Shaping a nanobody against a Pseudomonas DUF305 protein

The starting design is a nanobody whose three binding loops lie across a helical face of a DUF305 domain-containing protein from Pseudomonas. All structures and outcomes here are a model's predictions, plausible but not checked by experiment.

Target sequence: MKSESMPMPSEQMDHSKMDGMKKMGGMSKTGDVDYDFAANMRMHHQMAVKMAQAELKSGKNPEMLRMAKDIIAAQEKEIAVFDQWIKTNKKP

Starting nanobody: QVQLQESGGGLVQPGGSLRLSCAASGTDDDLYSAGWYRQAPGKERELVASIYFRGSMEYAESVEGRFTISRDNVKNTLYLQMNSLKPEDTAMYYCRDIVTDSWGQGTQVTVSS

A model of the two together, with the target as the first chain:
Amino acid sequence: MKSESMPMPSEQMDHSKMDGMKKMGGMSKTGDVDYDFAANMRMHHQMAVKMAQAELKSGKNPEMLRMAKDIIAAQEKEIAVFDQWIKTNKKP
Amino acid sequence: QVQLQESGGGLVQPGGSLRLSCAASGTDDDLYSAGWYRQAPGKERELVASIYFRGSMEYAESVEGRFTISRDNVKNTLYLQMNSLKPEDTAMYYCRDIVTDSWGQGTQVTVSS
């Protein structure tokens, strides 16, 4: 919470300045290994949660449905950790 | 991309109540993990409350016991019930989809006598 200085809403909604990053899937290549890991893994986690949500909507197999629920629960927590770390360590 | 629209802000006297709503829409409008944040003039935006996929909730210490976060998954809407409002609660309030890091435009809450 204390290090969750948040991006401005307009920055989140302003796609004109960040188009290249978003269109490339948001892959971070700053050369800072820790920052790049956190940013890229956050993006991969978002994709995994979306896939798991689709399983919950249309899946039929009980084991896969259970795995999807566990994936969402675990990875949303990791997303929050990555977000907080990135904000406290956000430097070029 | 999910689109978020906040409503329910306004002017209220100290001790009063407001209920904020955040309607989610778009191609993938699932609002499983979401939160409310606020930003007062000259201050950094801070977390107010969040709710996660399995229903666990977090509250800022300054609002615990007075504010309640909830969501309606059928309507894909996030709520913030704010009771016992204080002048210190005056801020722009924002809804966030935690997974996509998407934000609404905000709704102003002003607590003044």

Residues are numbered sequentially along each chain, without an antibody scheme. The binder's CDR1 reaches target Gln53, Lys57 and Glu76, CDR2 covers the stretch around target Ile72 and Ala73, and CDR3 lies by target Arg42, Gln46, Val49 and Asp83. Each variant is compared with the parent, the best design so far, and swaps always refer to the binder.

F53L/V99A shrinks CDR2's Phe53, which rests against target Leu56, Lys69, Ile72 and Ala73, and CDR3's Val99, which meets target Gln46 and Val49. Does predicted binding go up, down or stay flat? Down, and the model finds no reliable pose. Lost nonpolar surface may be the cause, though neither swap can be singled out.

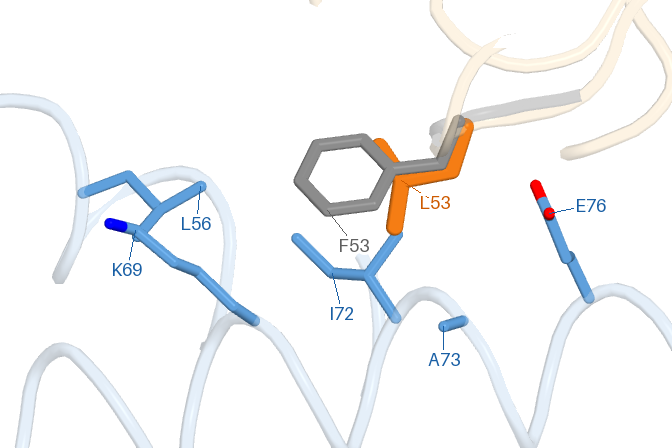
F53L overlaid on the parent's pose near target Leu56, Ile72 and Ala73, with the old side chain gray, the new one orange and target residues blue. Dashes in these pictures mark polar contacts in a single prediction; the discussion ignores those that don't recur across predictions.

D30E/F53Y/R54L/D101T changes Phe53 along with Asp30 and Arg54, which form salt bridges with target Lys57 and Asp70 respectively, and Asp101, which grazes target Arg42. True or false: this boosts predicted affinity. False; it falls, and the placement becomes uncertain. Leucine cannot keep arginine's salt bridge, but that is only one possible cost.

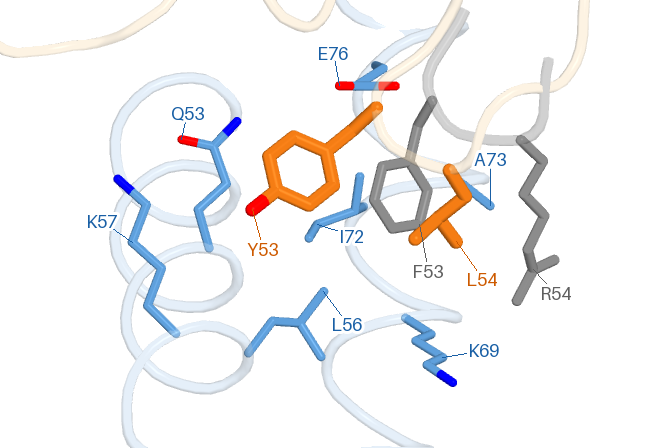
F53Y and R54L with target Leu56, Lys69, Ile72 and Ala73.

S33A removes the CDR1 hydroxyl of Ser33, a residue hydrogen-bonded to target Glu76. Is the variant expected to hold on as well as before? No, less well, with no dependable pose. In this parent, the hydroxyl may help position the loop.

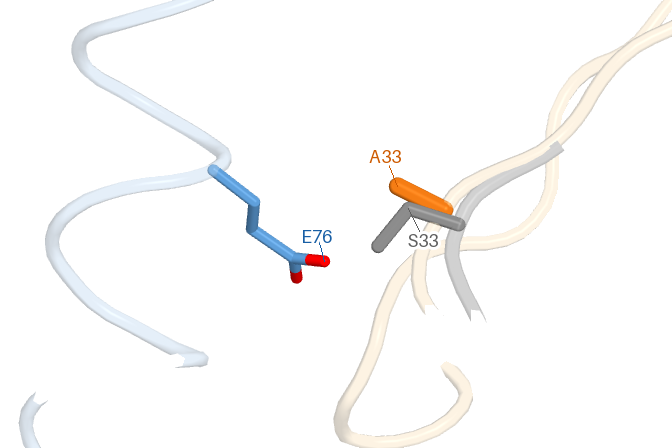
S33A overlaid on the parent's pose beside target Glu76.

F53I puts a branched side chain in place of the ring lying against target Leu56 and Ile72. Does it enhance modelled binding? No, it reduces it, and the docking is unclear. Isoleucine is also nonpolar, so this parent may depend on the ring's reach or shape.

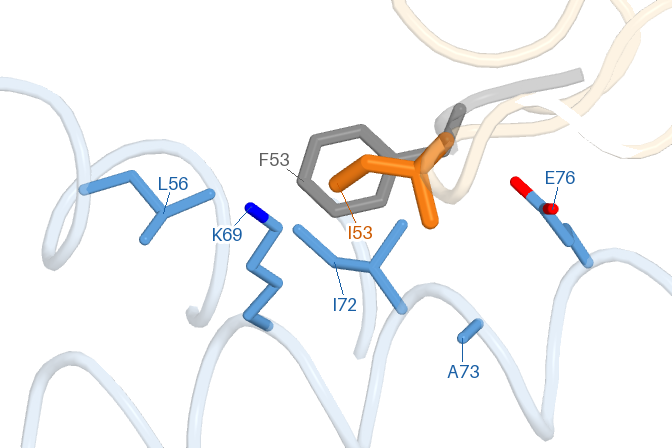
F53I with target Leu56, Lys69, Ile72, Ala73 and Glu76.

D30L/S33Y/I98L/D101Q replaces the binder's partners for target Lys57 and Glu76, plus Ile98, whose backbone hydrogen-bonds to target Arg42, and Asp101, which brushes that arginine. Up, down or flat for predicted binding? Down, without a trustworthy pose. A lost charge pair or crowding by tyrosine could contribute, but the effects cannot be separated.

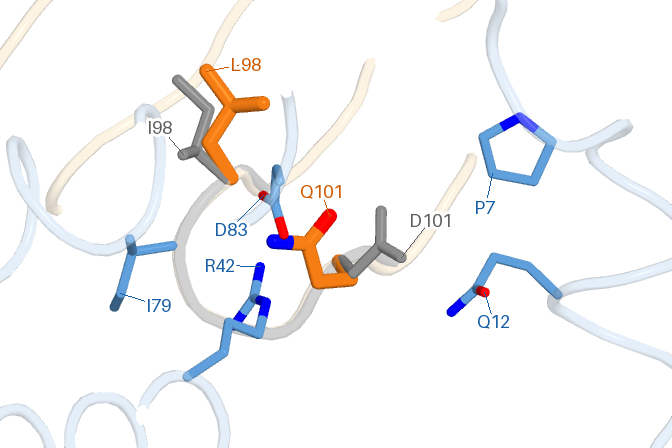
D101Q and I98L overlaid on the parent's pose near target Arg42, Ile79 and Asp83.

R96F replaces CDR3's Arg96, which forms a salt bridge with target Asp83 but also sits near the like-charged target Arg42. True or false: computed affinity rises. False; it drops, and the model cannot settle on a pose. The salt bridge is probably worth more than relief from the repulsion.

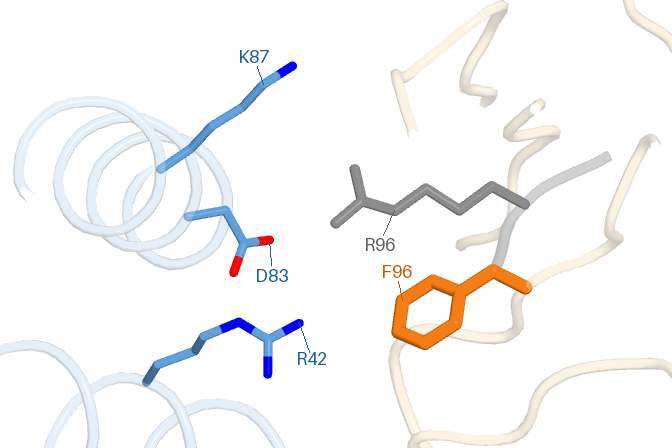
R96F with target Arg42, Asp83 and Lys87.

V99I/T100Q enlarges Val99, by target Gln46 and Val49, and Thr100, which leans on target Gln46. Is the predicted hold as good as before? Yes, and even better, so this becomes the parent. Ile99 keeps valine's contacts, including a backbone hydrogen bond to target Arg42, and also reaches target Glu76, while Gln100 only skims Gln46. Fuller packing by isoleucine is a plausible reason, though the swaps are not tested apart.

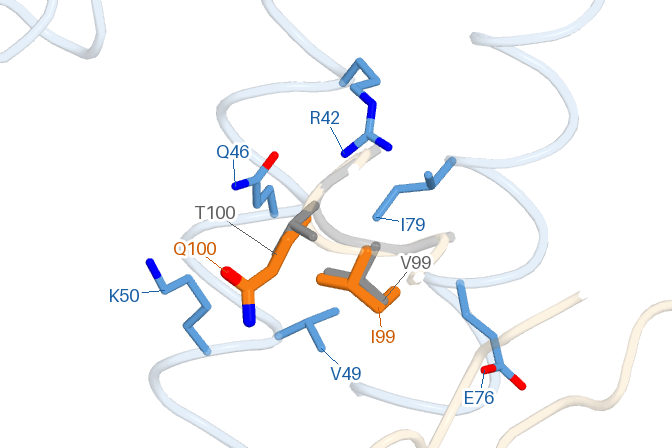
V99I and T100Q with target Arg42, Gln46, Val49 and Glu76.

F53I now meets the new parent, whose Phe53 still covers the patch around target Leu56 and Ile72. Does it enhance predicted binding here? No, it reduces it. Ile53 touches target Lys69, Ile72, Ala73 and Glu76 but loses Leu56, which binder Tyr32 picks up. In this setting, that exchange apparently falls short of replacing the ring.

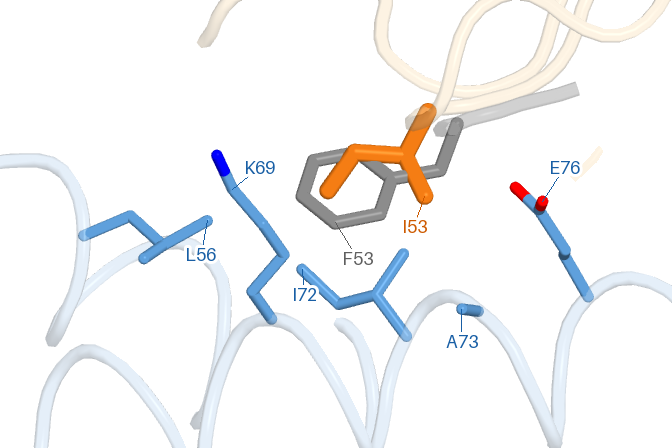
F53I among target Leu56, Lys69, Ile72, Ala73 and Glu76.

S33A/F53I removes both that ring and the serine bonded to target Glu76. Does modelled binding move up, down or not at all? Sharply down, with no convincing pose. Each swap has been costly alone, and together they may loosen neighboring holds on the same helix.

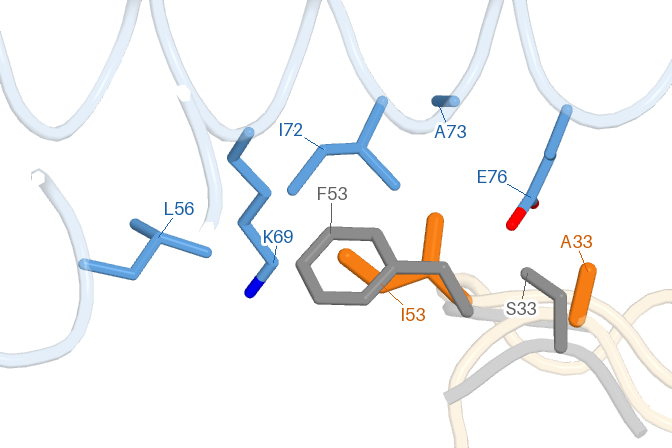
F53I and S33A with target Leu56, Ile72, Ala73 and Glu76.

D101E lengthens the CDR3 acid that only just reaches target Arg42. True or false: this raises predicted affinity. False; it goes down. Glu101 does settle against Arg42 and form a salt bridge, but it also approaches the negative target Asp83. That repulsion, perhaps with the cost of ordering a longer side chain, may outweigh the gain.

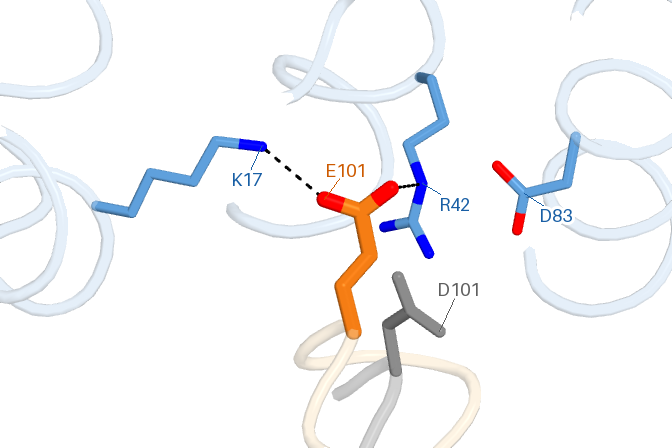
D101E with target Lys17, Arg42 and Asp83.

Y32G/S33A/Y52F/S56D alters CDR1's Tyr32, against target Gln53, and Ser33, bonded to target Glu76. In CDR2 it alters Tyr52, also against Glu76, and Ser56, which has no lasting contact. Is the variant predicted to hold on as well as its parent? Yes, better still, and all four swaps carry forward.

Gly32 has little contact, while Ala33 nestles against target Glu76 and hydrogen-bonds to it through the backbone. Phe52 spreads over target Glu76, Lys77 and Ala80, and Asp56 forms a salt bridge with Lys77. The broader packing and new charge pair may help, though no swap can claim the credit. S33A was costly earlier, so its effect seems to depend on its neighbors.

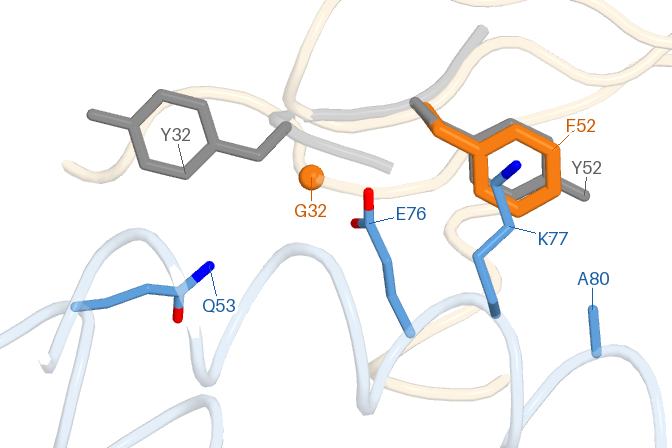
Y52F and Y32G with target Gln53, Glu76, Lys77 and Ala80.

D30N neutralizes CDR1's Asp30, which in this parent merely brushes target Gln53. Does it enhance computed binding? Yes, and it is kept. Asn30 has no stable contact, but neighboring binder Leu31 gains a backbone hydrogen bond to target Gln53. The benefit is probably indirect, through a shift in the loop.

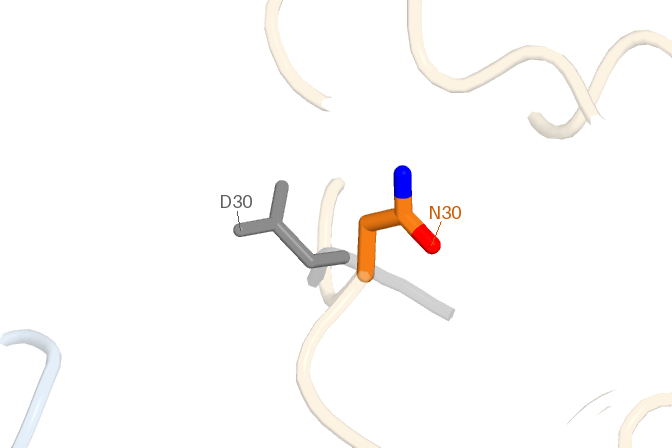
D30N, with no target residue close enough to be drawn.

T27Q/F52S/I99R/Q100H changes Thr27 and Gln100, which graze target Lys57 and Gln46 respectively, along with Phe52, over target Lys77 and Ala80, and Ile99, against target Val49. Is predicted binding up, down or flat? Far down, and no reliable pose emerges. Replacing two well-packed nonpolar residues with polar or charged ones is a likely cause, though not an isolated one.

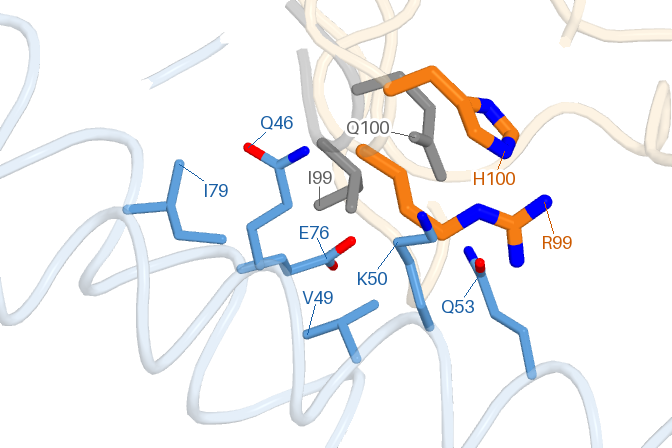
I99R and Q100H overlaid on the parent's pose near target Gln46, Val49 and Glu76.

L31F/F52V/D56L/I99E changes Phe52 and Ile99 together with Leu31, against target Gln53, and Asp56, paired with target Lys77. True or false: modelled affinity improves. False; it falls steeply, leaving the pose in doubt. The variant shrinks a packed ring, removes a salt bridge and puts an acid where it could face target Glu76, any of which might hurt.

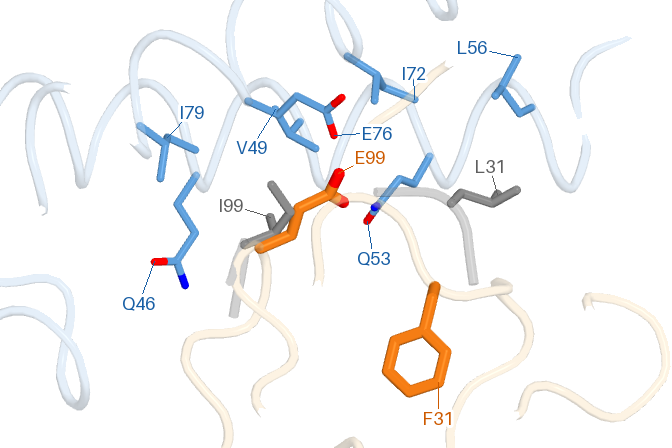
I99E and L31F overlaid on the parent's pose near target Val49, Gln53 and Glu76.

D29F puts an aromatic ring in place of CDR1's Asp29, which lightly touches target Gln53 and Lys57. Is the variant expected to hold on as well as before? Yes, and far better, making it the parent. Phe29 has no consistent contact with the target, so the contacts do not explain the gain. An effect on the loop's shape is only a guess.

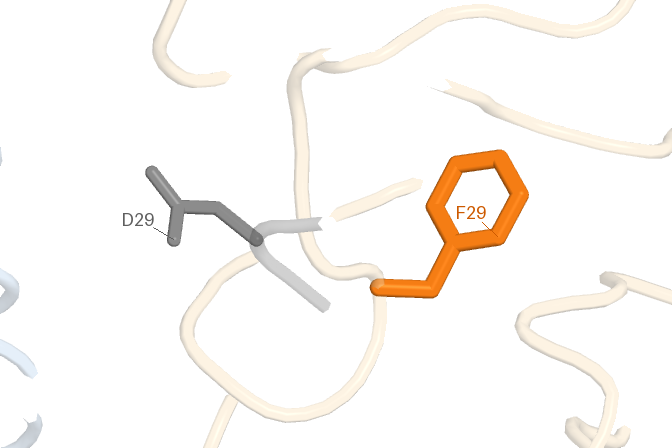
D29F with the old binder laid onto the new pose and no target residue close enough to be drawn.

R96Y offers tyrosine in place of the arginine paired with target Asp83. Does it enhance predicted binding? No, it greatly reduces it. Tyr96 hardly reaches target Arg42 or Asp83, and binder Ile99 loses both its backbone bond to Arg42 and its contact with target Gln46. Together with R96F, this suggests that the salt bridge helps hold CDR3 in place.

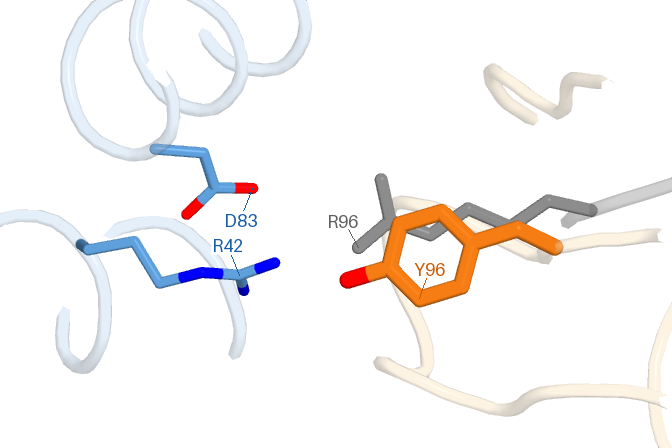
R96Y with target Arg42 and Asp83.

F53I returns in a parent with a reworked CDR1, where Phe53 still spans target Leu56, Lys69, Ile72 and Ala73. Up, down or flat in the prediction? About flat, so the parent stays. Ile53 again gives up target Leu56, and this time binder Leu31 takes over that contact. The remodelled loops may make the ring less necessary than before.

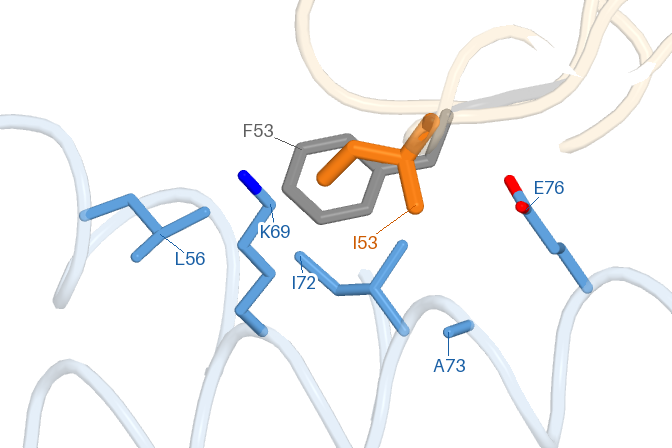
F53I beside target Leu56, Lys69, Ile72, Ala73 and Glu76.

D56Y replaces the CDR2 acid that pairs with target Lys77. True or false: predicted affinity increases. False; it drops sharply. Tyr56 lies against Lys77 but cannot form the salt bridge, which suggests that charge matters more here than added surface.

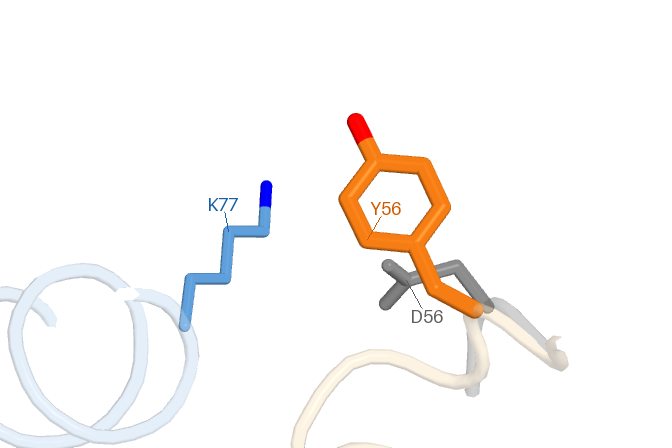
D56Y with target Lys77.

The best design overall is the D29F variant, which carries D29F/D30N/Y32G/S33A/Y52F/S56D/V99I/T100Q relative to the start. It is predicted to bind far better than the starting nanobody, with a confidently modelled interface.

Final nanobody: QVQLQESGGGLVQPGGSLRLSCAASGTDFNLGAAGWYRQAPGKERELVASIFFRGDMEYAESVEGRFTISRDNVKNTLYLQMNSLKPEDTAMYYCRDIIQDSWGQGTQVTVSS

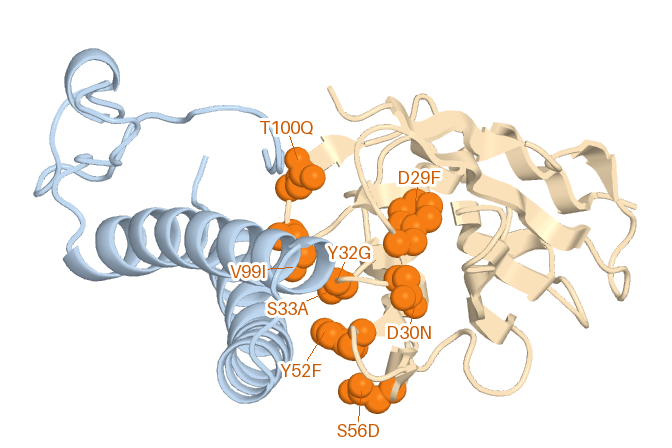
The final complex, with the target pale blue, the binder pale orange and side chains that differ from the start as orange spheres.

The predictions favor a binder that answers this target's charges. The clearest cases are aspartate at binder position 56 for target Lys77 and arginine at 96 for target Asp83, where aromatic replacements are costly. Binder Glu58 also pairs with Lys77, and binder Arg54 with target Asp70, though neither is tested alone.

Between these charges, the predictions favor nonpolar side chains: Phe52 over target Glu76, Lys77 and Ala80, Phe53 by target Leu56 and Ile72, and Ile99 by target Val49. Isoleucine matches the ring at 53 only in the final setting. Backbone hydrogen bonds complete the interface, from binder Leu31 to target Gln53, Ala33 and Phe53 to target Glu76, Ile98 and Ile99 to target Arg42, and framework Arg45 to target Lys87. In CDR1, Phe29 and Asn30 are favored over aspartates despite making no steady contact themselves.

The predictions argue against lengthening binder Asp101 toward target Asp83 and, less certainly because those swaps came in groups, against shrinking Phe52 or putting a charge at 99.